The binder covers a broad face of β-sheet, with its bordering loops, on a nuclear transport factor 2 family protein from an unclassified Synechococcus. The surface mixes aromatic and aliphatic side chains with scattered charges, and the 86-residue minibinder lies across it on three helices. All structures and binding effects described here are computed, and none has been measured.

Target sequence: MSALAKDWFCGVASDECASSIARLFFHPDARIHAPDGQAFSLEEHRLLHQQWIDESHQLGDFAPTTLCDDPCRIHASGTVYWQARYRESPASGSGVIKAVVGEDWVIERRADGTLCFVLYWTKFFHPLPDSASIRLDQ

Starting binder sequence: DEDEDEDEAEYREAYRAYQALEEKELGDVERALRAKIENGEISPEEYVRALGEPERRFYERYKDTPLLQDFFEVFPRYMRRRRRRR

Predicted complex (target, then binder):
Amino acid sequence: MSALAKDWFCGVASDECASSIARLFFHPDARIHAPDGQAFSLEEHRLLHQQWIDESHQLGDFAPTTLCDDPCRIHASGTVYWQARYRESPASGSGVIKAVVGEDWVIERRADGTLCFVLYWTKFFHPLPDSASIRLDQ
Amino acid sequence: DEDEDEDEAEYREAYRAYQALEEKELGDVERALRAKIENGEISPEEYVRALGEPERRFYERYKDTPLLQDFFEVFPRYMRRRRRRR
């Protein structure tokens, strides 16, 4: 579980084409959700992340649960310390995001033994006082 | 190191307090919805839509309270101390 999340975040931080990487980490039917519950496609999520560089993610403790009717799926919830810099810094103020991010995941073990996200829900973004504003549009 | 043990203890106490508040406020709703997803009664997307409003209300209500502010301060500080200073 933590290895999957670390590999995904490393891929995001590497500024690679996230849609090609996302097929390795996400179920074809997976849903990515913003805090208000709005769904993003994998491509929309990739485009969102293009506005940021130097991303870093430090995973806190995640509390796993077991889905009763699917032994291949794990539900987990936890927090991530997220830092990123806007590719185009504002004329004034910090262009650096520093935030506590709430995450809620369902992860499935595929038949070949690899893991993938089925649900990837960011429940909240909590910026630290010195953080740049977090923009979730285009 | 004894300082590292104290930092970890502070983090874990703050995390447990945050989790306890979340369980108190959202636990019943979350368990009911999880049972439905496990039984195939709802999809993952339906689960998120149903839990989204309760989660947003929880965050907005408690984000500025001492308990959540303590966690929001302690967690990033602990993570930075663990991994800064190469």
């Amino acid at each position: 579980m933590s290895a999957l999340a670390k590999d995904w975040f490393c891929g995001v931080a590497s500024d690679e084409c996230a849609s090609s990487i996302a097929r390795l980490f996400f179920h074809p039917d997976a849903r990515i959700h913003a805090p208000d519950g709005q769904a993003f496609s994998l491509e929309e999520h990739r485009l969102l992340h293009q506005q940021w560089i130097d991303e870093s993610h430090q995973l806190g403790d995640f509390a796993p649960t077991t889905l009763c009717d699917d032994p291949c799926r794990i539900h987990a919830s936890g927090t991530v310390y997220w830092q990123a810099r806007y590719r185009e810094s504002p004329a004034s103020g910090s262009g650096v995001i520093k935030a506590v991010v709430g995450e809620d995941w369902v992860i499935e073990r595929r038949a070949d033994g690899t893991l993938c996200f089925v649900l990837y829900w960011t429940k909240f973004f909590h910026p630290l006082p010195d953080s740049a504003s977090i923009r979730l549009d285009q | 190191d004894e300082d590292e043990d104290e930092d970890e203890a502070e983090y874990r106490e703050a995390y447990r307090a945050y989790q306890a508040l979340e369980e108190k406020e959202l636990g019943d709703v979350e368990r009911a919805l999880r049972a439905k997803i496990e039984n195939g009664e709802i999809s993952p997307e339906e689960y998120v839509r149903a839990l989204g409003e309760p989660e947003r209300r929880f965050y907005e209500r408690y984000k500025d309270t001492p308990l959540l502010q303590d966690f929001f301060e302690v967690f990033p500080r602990y993570m930075r101390r663990r991994r800064r200073r190469r």

At the outset, helix 1 runs past target Asp61 and Leu67, helix 2 crosses target His33, Trp121 and Phe124, and helix 3 rests on target Thr79, Tyr81 and Val100. Each variant is made from the template, meaning the best design so far, and is judged against it. Mutated residues always belong to the binder.

The first variant has glutamine in place of Glu30 and phenylalanine in place of Tyr47, and it comes out ahead in the prediction. On helix 1, Glu30 sits near the like charge of target Asp104, whereas the neutral glutamine makes no lasting contact. On helix 2, Tyr47 only grazes target His75 and Asp104, while phenylalanine settles against target Leu119 and Trp121. Binder Glu38 also gains contact with target His75. Less repulsion and better nonpolar packing are both plausible causes, and their shares cannot be separated. Both mutations enter the template.

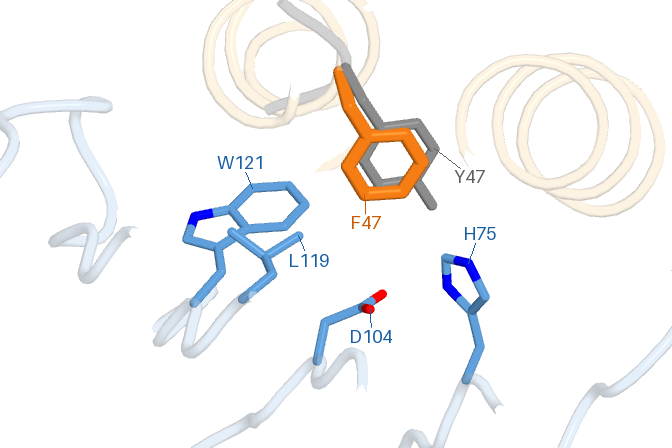
Phenylalanine in place of Tyr47, with the old side chain gray, the new one orange, and target His75, Asp104, Leu119 and Trp121 blue. Throughout, dashed lines are the polar contacts of just the one model drawn; the text follows the consensus of the predictions, so the two can differ.

Lysine in place of Arg56, together with arginine in place of Phe75, is expected to reduce affinity sharply. Arg56, on helix 2, has no stable partner in the template. Phe75, on helix 3, covers target Gly60, Thr79, Val80, Tyr81 and Val100. The variant cannot be placed reliably on the target, perhaps because burying a charge on this uncharged patch is costly. The template stands.

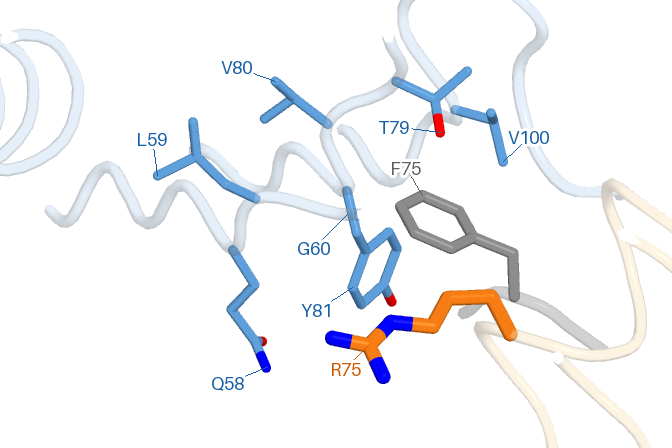
Arginine in place of Phe75, drawn in the template's pose with target Gly60, Thr79, Tyr81 and Val100.

With glutamate in place of Arg82 as its only mutation, the next variant falls far behind in the prediction and is dropped. Arg82, near the end of helix 3, hydrogen-bonds to the backbone of target Leu59. A carboxylate cannot donate such a bond, and it also reverses a charge in the arginine-rich tail. Either effect may be why no convincing complex emerges.

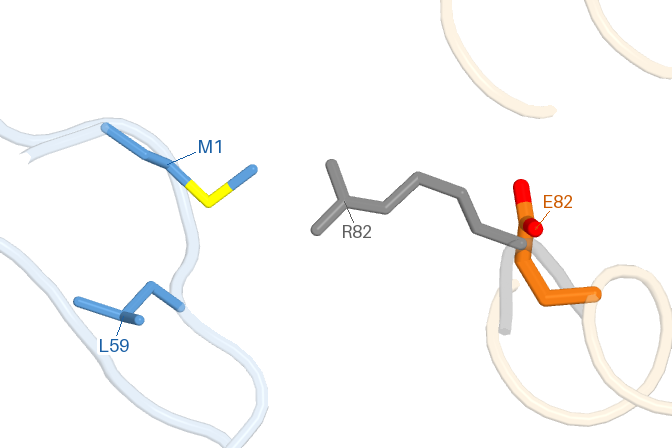
Glutamate in place of Arg82, drawn in the template's pose with target Met1 and Leu59.

A large loss of affinity is predicted for glutamate in place of Phe72. The original ring reaches from helix 3 to target Val100, Phe124 and His126, and after the mutation the binder's position is uncertain. This largely nonpolar site probably offers a carboxylate little in return for the water it must shed. The template keeps Phe72.

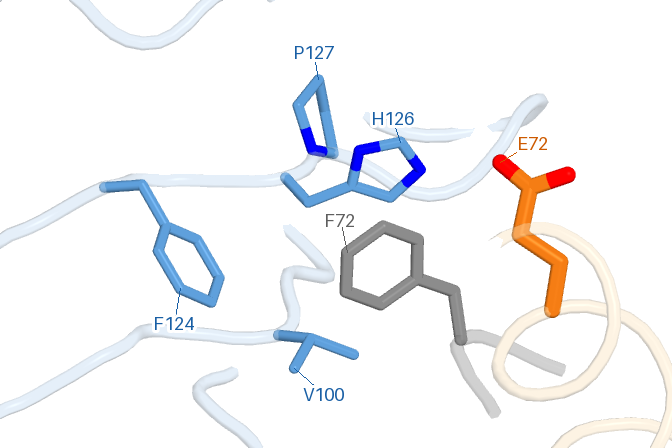
Glutamate in place of Phe72, shown in the template's pose beside target Val100, Phe124 and His126.

Valine in place of Glu38 and phenylalanine in place of Pro76 put the design far behind in the prediction. In the template, Glu38 touches target His75, and Pro76 on helix 3 fits against target Tyr81, Val100 and Leu128. The variant shifts, so that Val38 merely brushes target Pro129 and Phe76 meets target Leu67, Arg73 and Val106. Binder Tyr59 and Arg82 lose their hydrogen bonds to the target backbone. The ring may be too bulky for the proline's site, although the valine could contribute, and neither is kept.

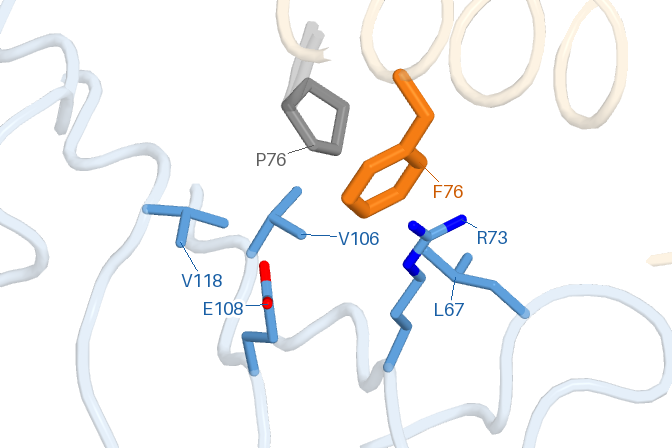
Phenylalanine in place of Pro76, drawn in the variant's pose with target Leu67, Arg73 and Val106.

Pairing leucine in place of Glu45 with tyrosine in place of Phe75 is expected to reduce affinity greatly. Glu45, on helix 2, forms a salt bridge with target Arg31 that leucine cannot make. The binder adopts another arrangement, with Leu45 skimming target Gln58 and Tyr75 on target His33 and Leu119, away from the Tyr81 patch. Even an added hydroxyl may be unwelcome at position 75, but the missing salt bridge clouds that reading. The template is unchanged.

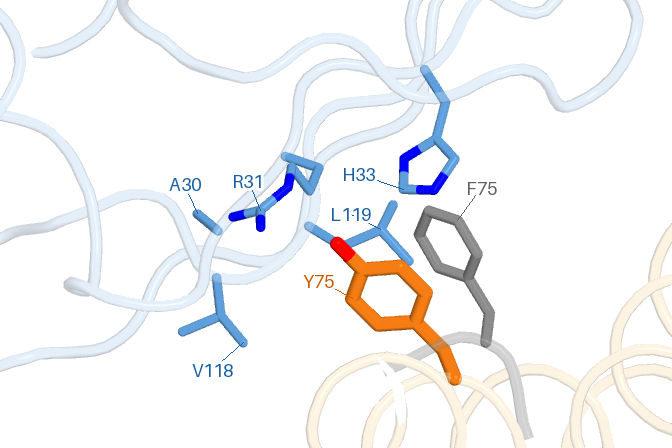
Tyrosine in place of Phe75, drawn in the variant's pose with target Arg31, His33 and Leu119.

The variant with glutamate in place of Tyr11 comes out far behind in the prediction. Tyr11, on helix 1, lies against target Asp61 and hydrogen-bonds to both its side chain and its backbone. Glutamate removes the ring and would bring one acid up to another, a likely reason that no dependable binding mode is found. Tyr11 stays.

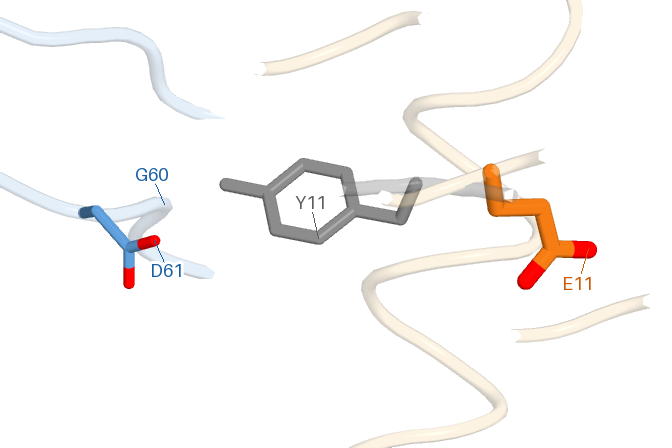
Glutamate in place of Tyr11, with target Gly60 and Asp61.

Tryptophan in place of Glu55 is expected to enhance affinity. The glutamate, on helix 2, rests on target Trp121 and Lys123 and forms a salt bridge with the lysine. Tryptophan keeps both neighbours and extends to target Phe124. Elsewhere, binder Ile37 gains contact with target Leu119, while binder Tyr59 loses its hydrogen bond to the backbone of target Phe125. A broad indole among aromatic rings seems to be worth more than the polar contacts given up. This variant becomes the template.

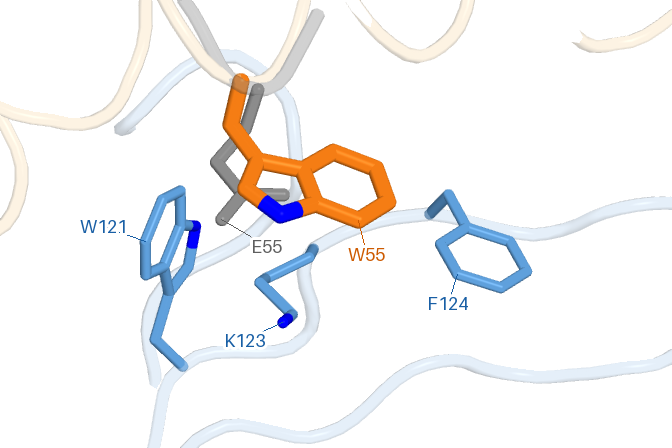
Tryptophan in place of Glu55, with target Trp121, Lys123 and Phe124.

Phenylalanine in place of Tyr15 leaves the design far behind the new template in the prediction. Tyr15, on helix 1, leans on target Asp61 and hydrogen-bonds to its backbone. In the variant the binder sits differently, with Phe15 against target His33 and Trp121. Since only a hydroxyl is removed, its hydrogen bond probably helps hold the helix in register. The tyrosine is retained.

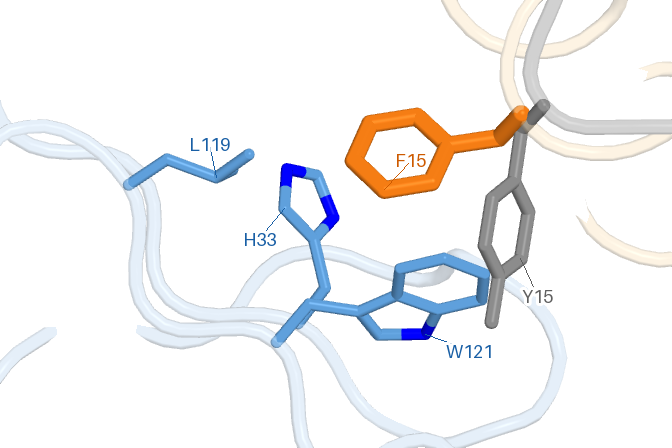
Phenylalanine in place of Tyr15, shown in the variant's pose with target His33, Leu119 and Trp121.

Predicted affinity is about the same with leucine in place of Phe72. Leucine touches target Val100, Phe124 and His126, just as the ring does. Set beside the glutamate result, this suggests that the site needs a nonpolar side chain, which need not be aromatic. With no clear gain, the template keeps phenylalanine.

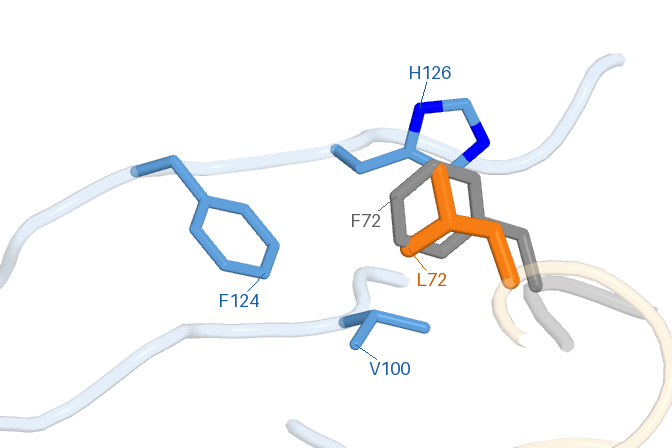
Leucine in place of Phe72, with target Val100, Phe124 and His126.

Asparagine in place of Tyr11, combined with glutamine in place of Val48, is expected to reduce affinity substantially, and the pair is set aside. No trustworthy placement is obtained. Asparagine may be too short to reproduce the tyrosine's bonds to target Asp61, while glutamine brings a polar amide to where Val48, on helix 2, meets target His33 and Trp121. Either could be responsible.

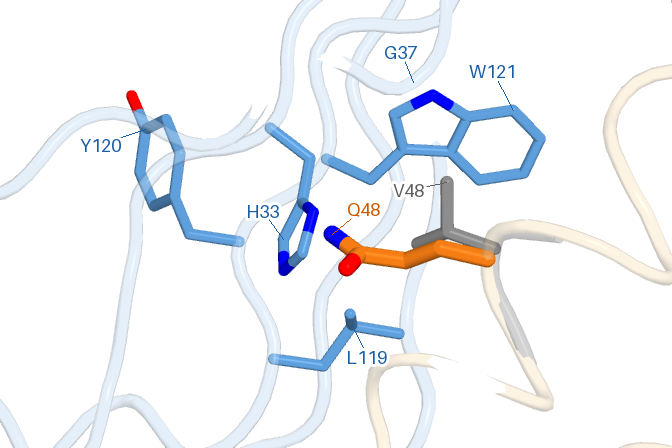
Glutamine in place of Val48, drawn in the template's pose with target His33, Leu119 and Trp121.

A variant carrying leucine in place of Tyr59 and glutamate in place of Phe72 comes out far behind in the prediction, with its position on the target unresolved. Tyr59, on helix 2, lies against target Phe124 and hydrogen-bonds to target His126, a bond that leucine's side chain cannot form. Glutamate at position 72 is already very damaging alone, so little is learned about the leucine. Neither is adopted.

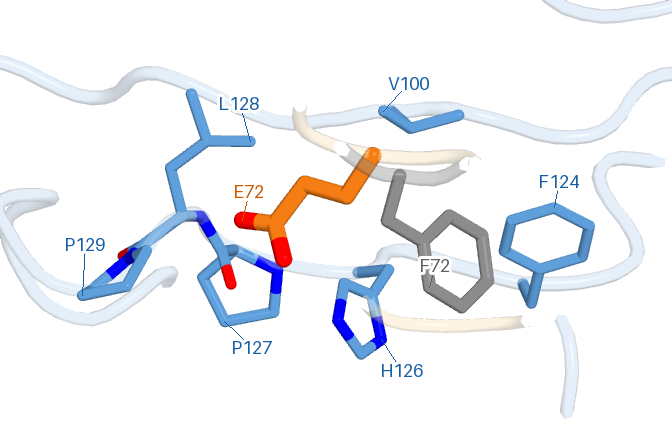
Glutamate in place of Phe72, drawn in the template's pose with target Val100, Phe124, His126 and Leu128.

Affinity is predicted to fall steeply with isoleucine in place of Val48 and aspartate in place of Phe75. Isoleucine adds just one carbon beside target His33 and Trp121, whereas aspartate trades the ring over target Tyr81 and Val100 for a short, charged group. The aspartate is the likelier cause on chemical grounds, but the variant gives no reliable structure to inspect. The template holds.

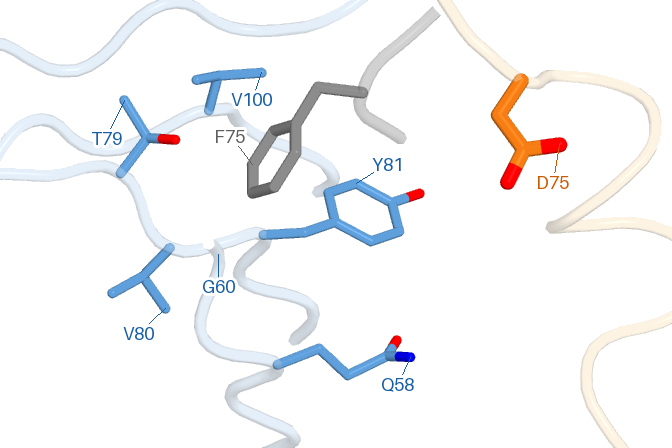
Aspartate in place of Phe75, shown in the template's pose with target Gly60, Thr79, Tyr81 and Val100.

Methionine in place of Glu38 and alanine in place of Pro76 come out roughly level with the template in the prediction. Glu38, which in this template hydrogen-bonds to the backbone of target Leu67, gives way to a side chain lying along target Thr65, Leu67, Arg73, Ile74 and His75. Alanine retains target Tyr81 and Leu128 but no longer reaches Val100, and binder Tyr15 stops packing against target Asp61. Gains and losses may cancel, or both may be small. The mutations are not carried forward.

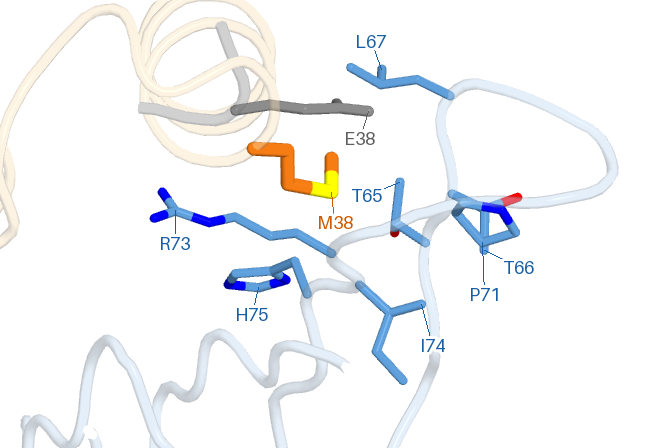
Methionine in place of Glu38, with target Thr65, Leu67, Arg73, Ile74 and His75.

Isoleucine in place of Arg34, with alanine in place of Val74, is expected to reduce affinity markedly. Arg34, on helix 1, rests on target His75 and forms a salt bridge with target Asp104. The variant binds in another orientation in the model, with Ile34 against target His126. Binder position 74 has no persistent target contact before or after. The lost salt bridge is the more direct explanation, though alanine could disturb the binder's own packing. Both mutations are discarded.

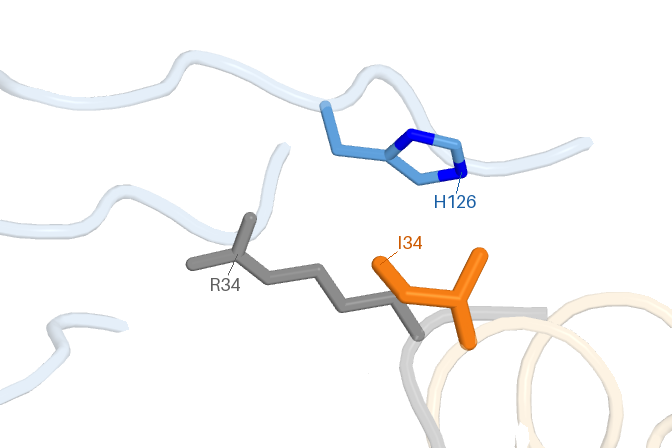
Isoleucine in place of Arg34, drawn in the variant's pose with target His126.

Alanine in place of Arg83 leaves predicted affinity essentially unchanged. The arginine, at the end of helix 3, hydrogen-bonds to target Ser56 and lies against target Gln58, which alanine hardly reaches. The backbone of binder Met79 also loses its bond to Gln58. These peripheral contacts appear to add little, possibly because water readily replaces them. The template keeps Arg83.

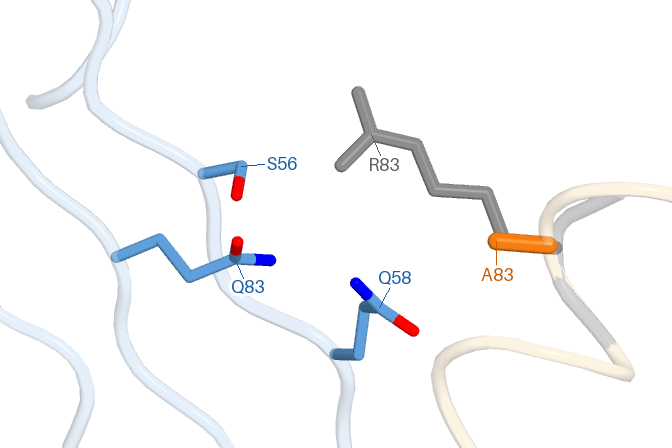
Alanine in place of Arg83, with target Ser56, Gln58 and Gln83.

With phenylalanine in place of Tyr11 and methionine in place of Leu51, the design comes out far behind in the prediction and has no well-defined position. Phenylalanine lacks the hydroxyl that bonds to target Asp61, and methionine is more flexible than the leucine that helix 2 sets against target Trp121. The result fits a need for the hydroxyl without isolating it. Neither mutation is kept.

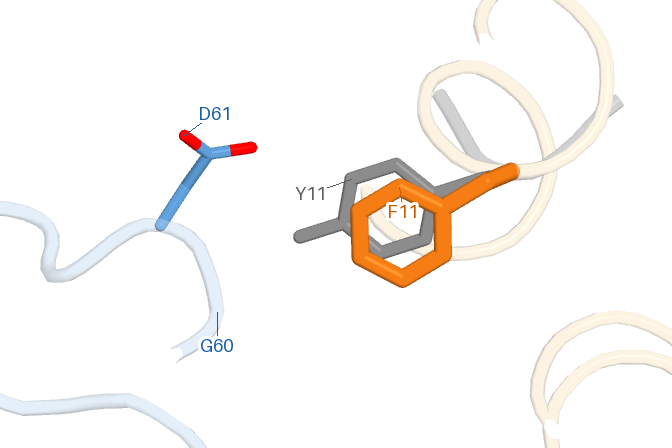
Phenylalanine in place of Tyr11, drawn in the template's pose with target Gly60 and Asp61.

Glutamine in place of Phe75 and methionine in place of Pro76 are together expected to reduce affinity by a wide margin. Glutamine only skims target Thr79 and Val100, giving up most of the ring's footprint. Methionine keeps target Tyr81 and Leu128 but loses Val100. Binder Trp55 gains a hydrogen bond to the backbone of target Lys123, while binder Arg80 comes near the like charge of target Lys98. Poorer packing under helix 3 probably dominates, and the template remains as it is.

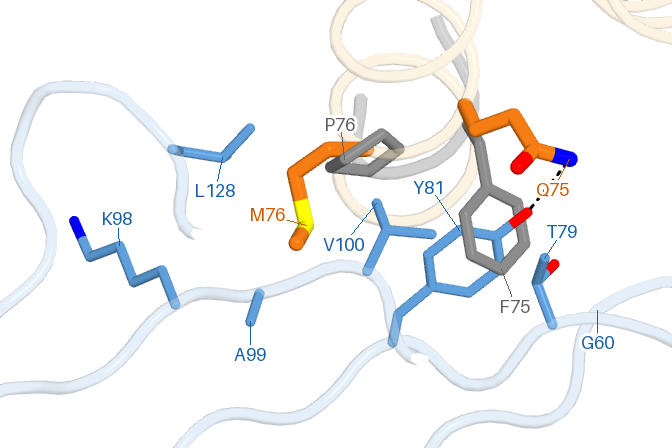
Glutamine in place of Phe75 and methionine in place of Pro76, with target Thr79, Tyr81, Lys98, Val100 and Leu128.

The best design overall carries glutamine in place of Glu30, phenylalanine in place of Tyr47 and tryptophan in place of Glu55. It comes out far ahead of the starting binder in the prediction, and its interface is modelled with confidence.

Final binder sequence: DEDEDEDEAEYREAYRAYQALEEKELGDVQRALRAKIENGEISPEEFVRALGEPWRRFYERYKDTPLLQDFFEVFPRYMRRRRRRR

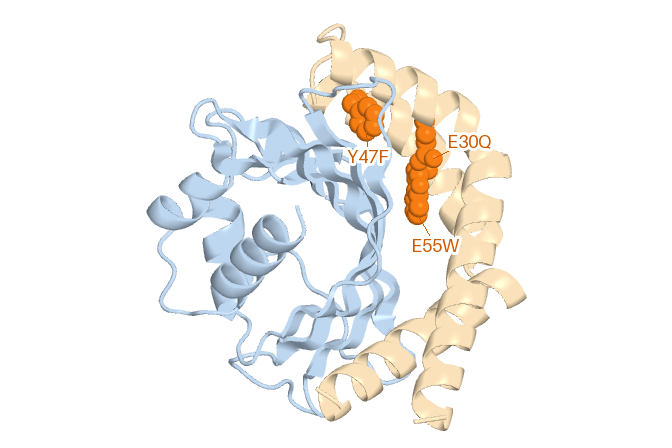
The whole final complex, with the target pale blue, the binder pale orange, and side chains that differ from the start as orange spheres.

The predictions favor a binder that covers this sheet with nonpolar side chains. On helix 2, that means Phe47, Val48, Leu51 and Trp55 gathered around target Trp121, with the tryptophan's benefit the only one seen in isolation. On helix 3, it means phenylalanine or leucine at position 72, phenylalanine at 75 and probably a small residue at 76, all near target Val100. The evidence for 75 and 76 comes only from paired mutations.

Around this core, the predictions favor specific polar anchors: binder Tyr11 and Tyr15 at target Asp61, binder Arg82 at the backbone of target Leu59 and, less certainly, binder Arg34 at target Asp104. Binder Arg83 appears dispensable. They argue against charged or polar replacements at positions 72 and 75, removal of the anchoring hydroxyls, and acids at 11 and 82, and more tentatively against a bulky ring at 76 or an acid facing target Asp104.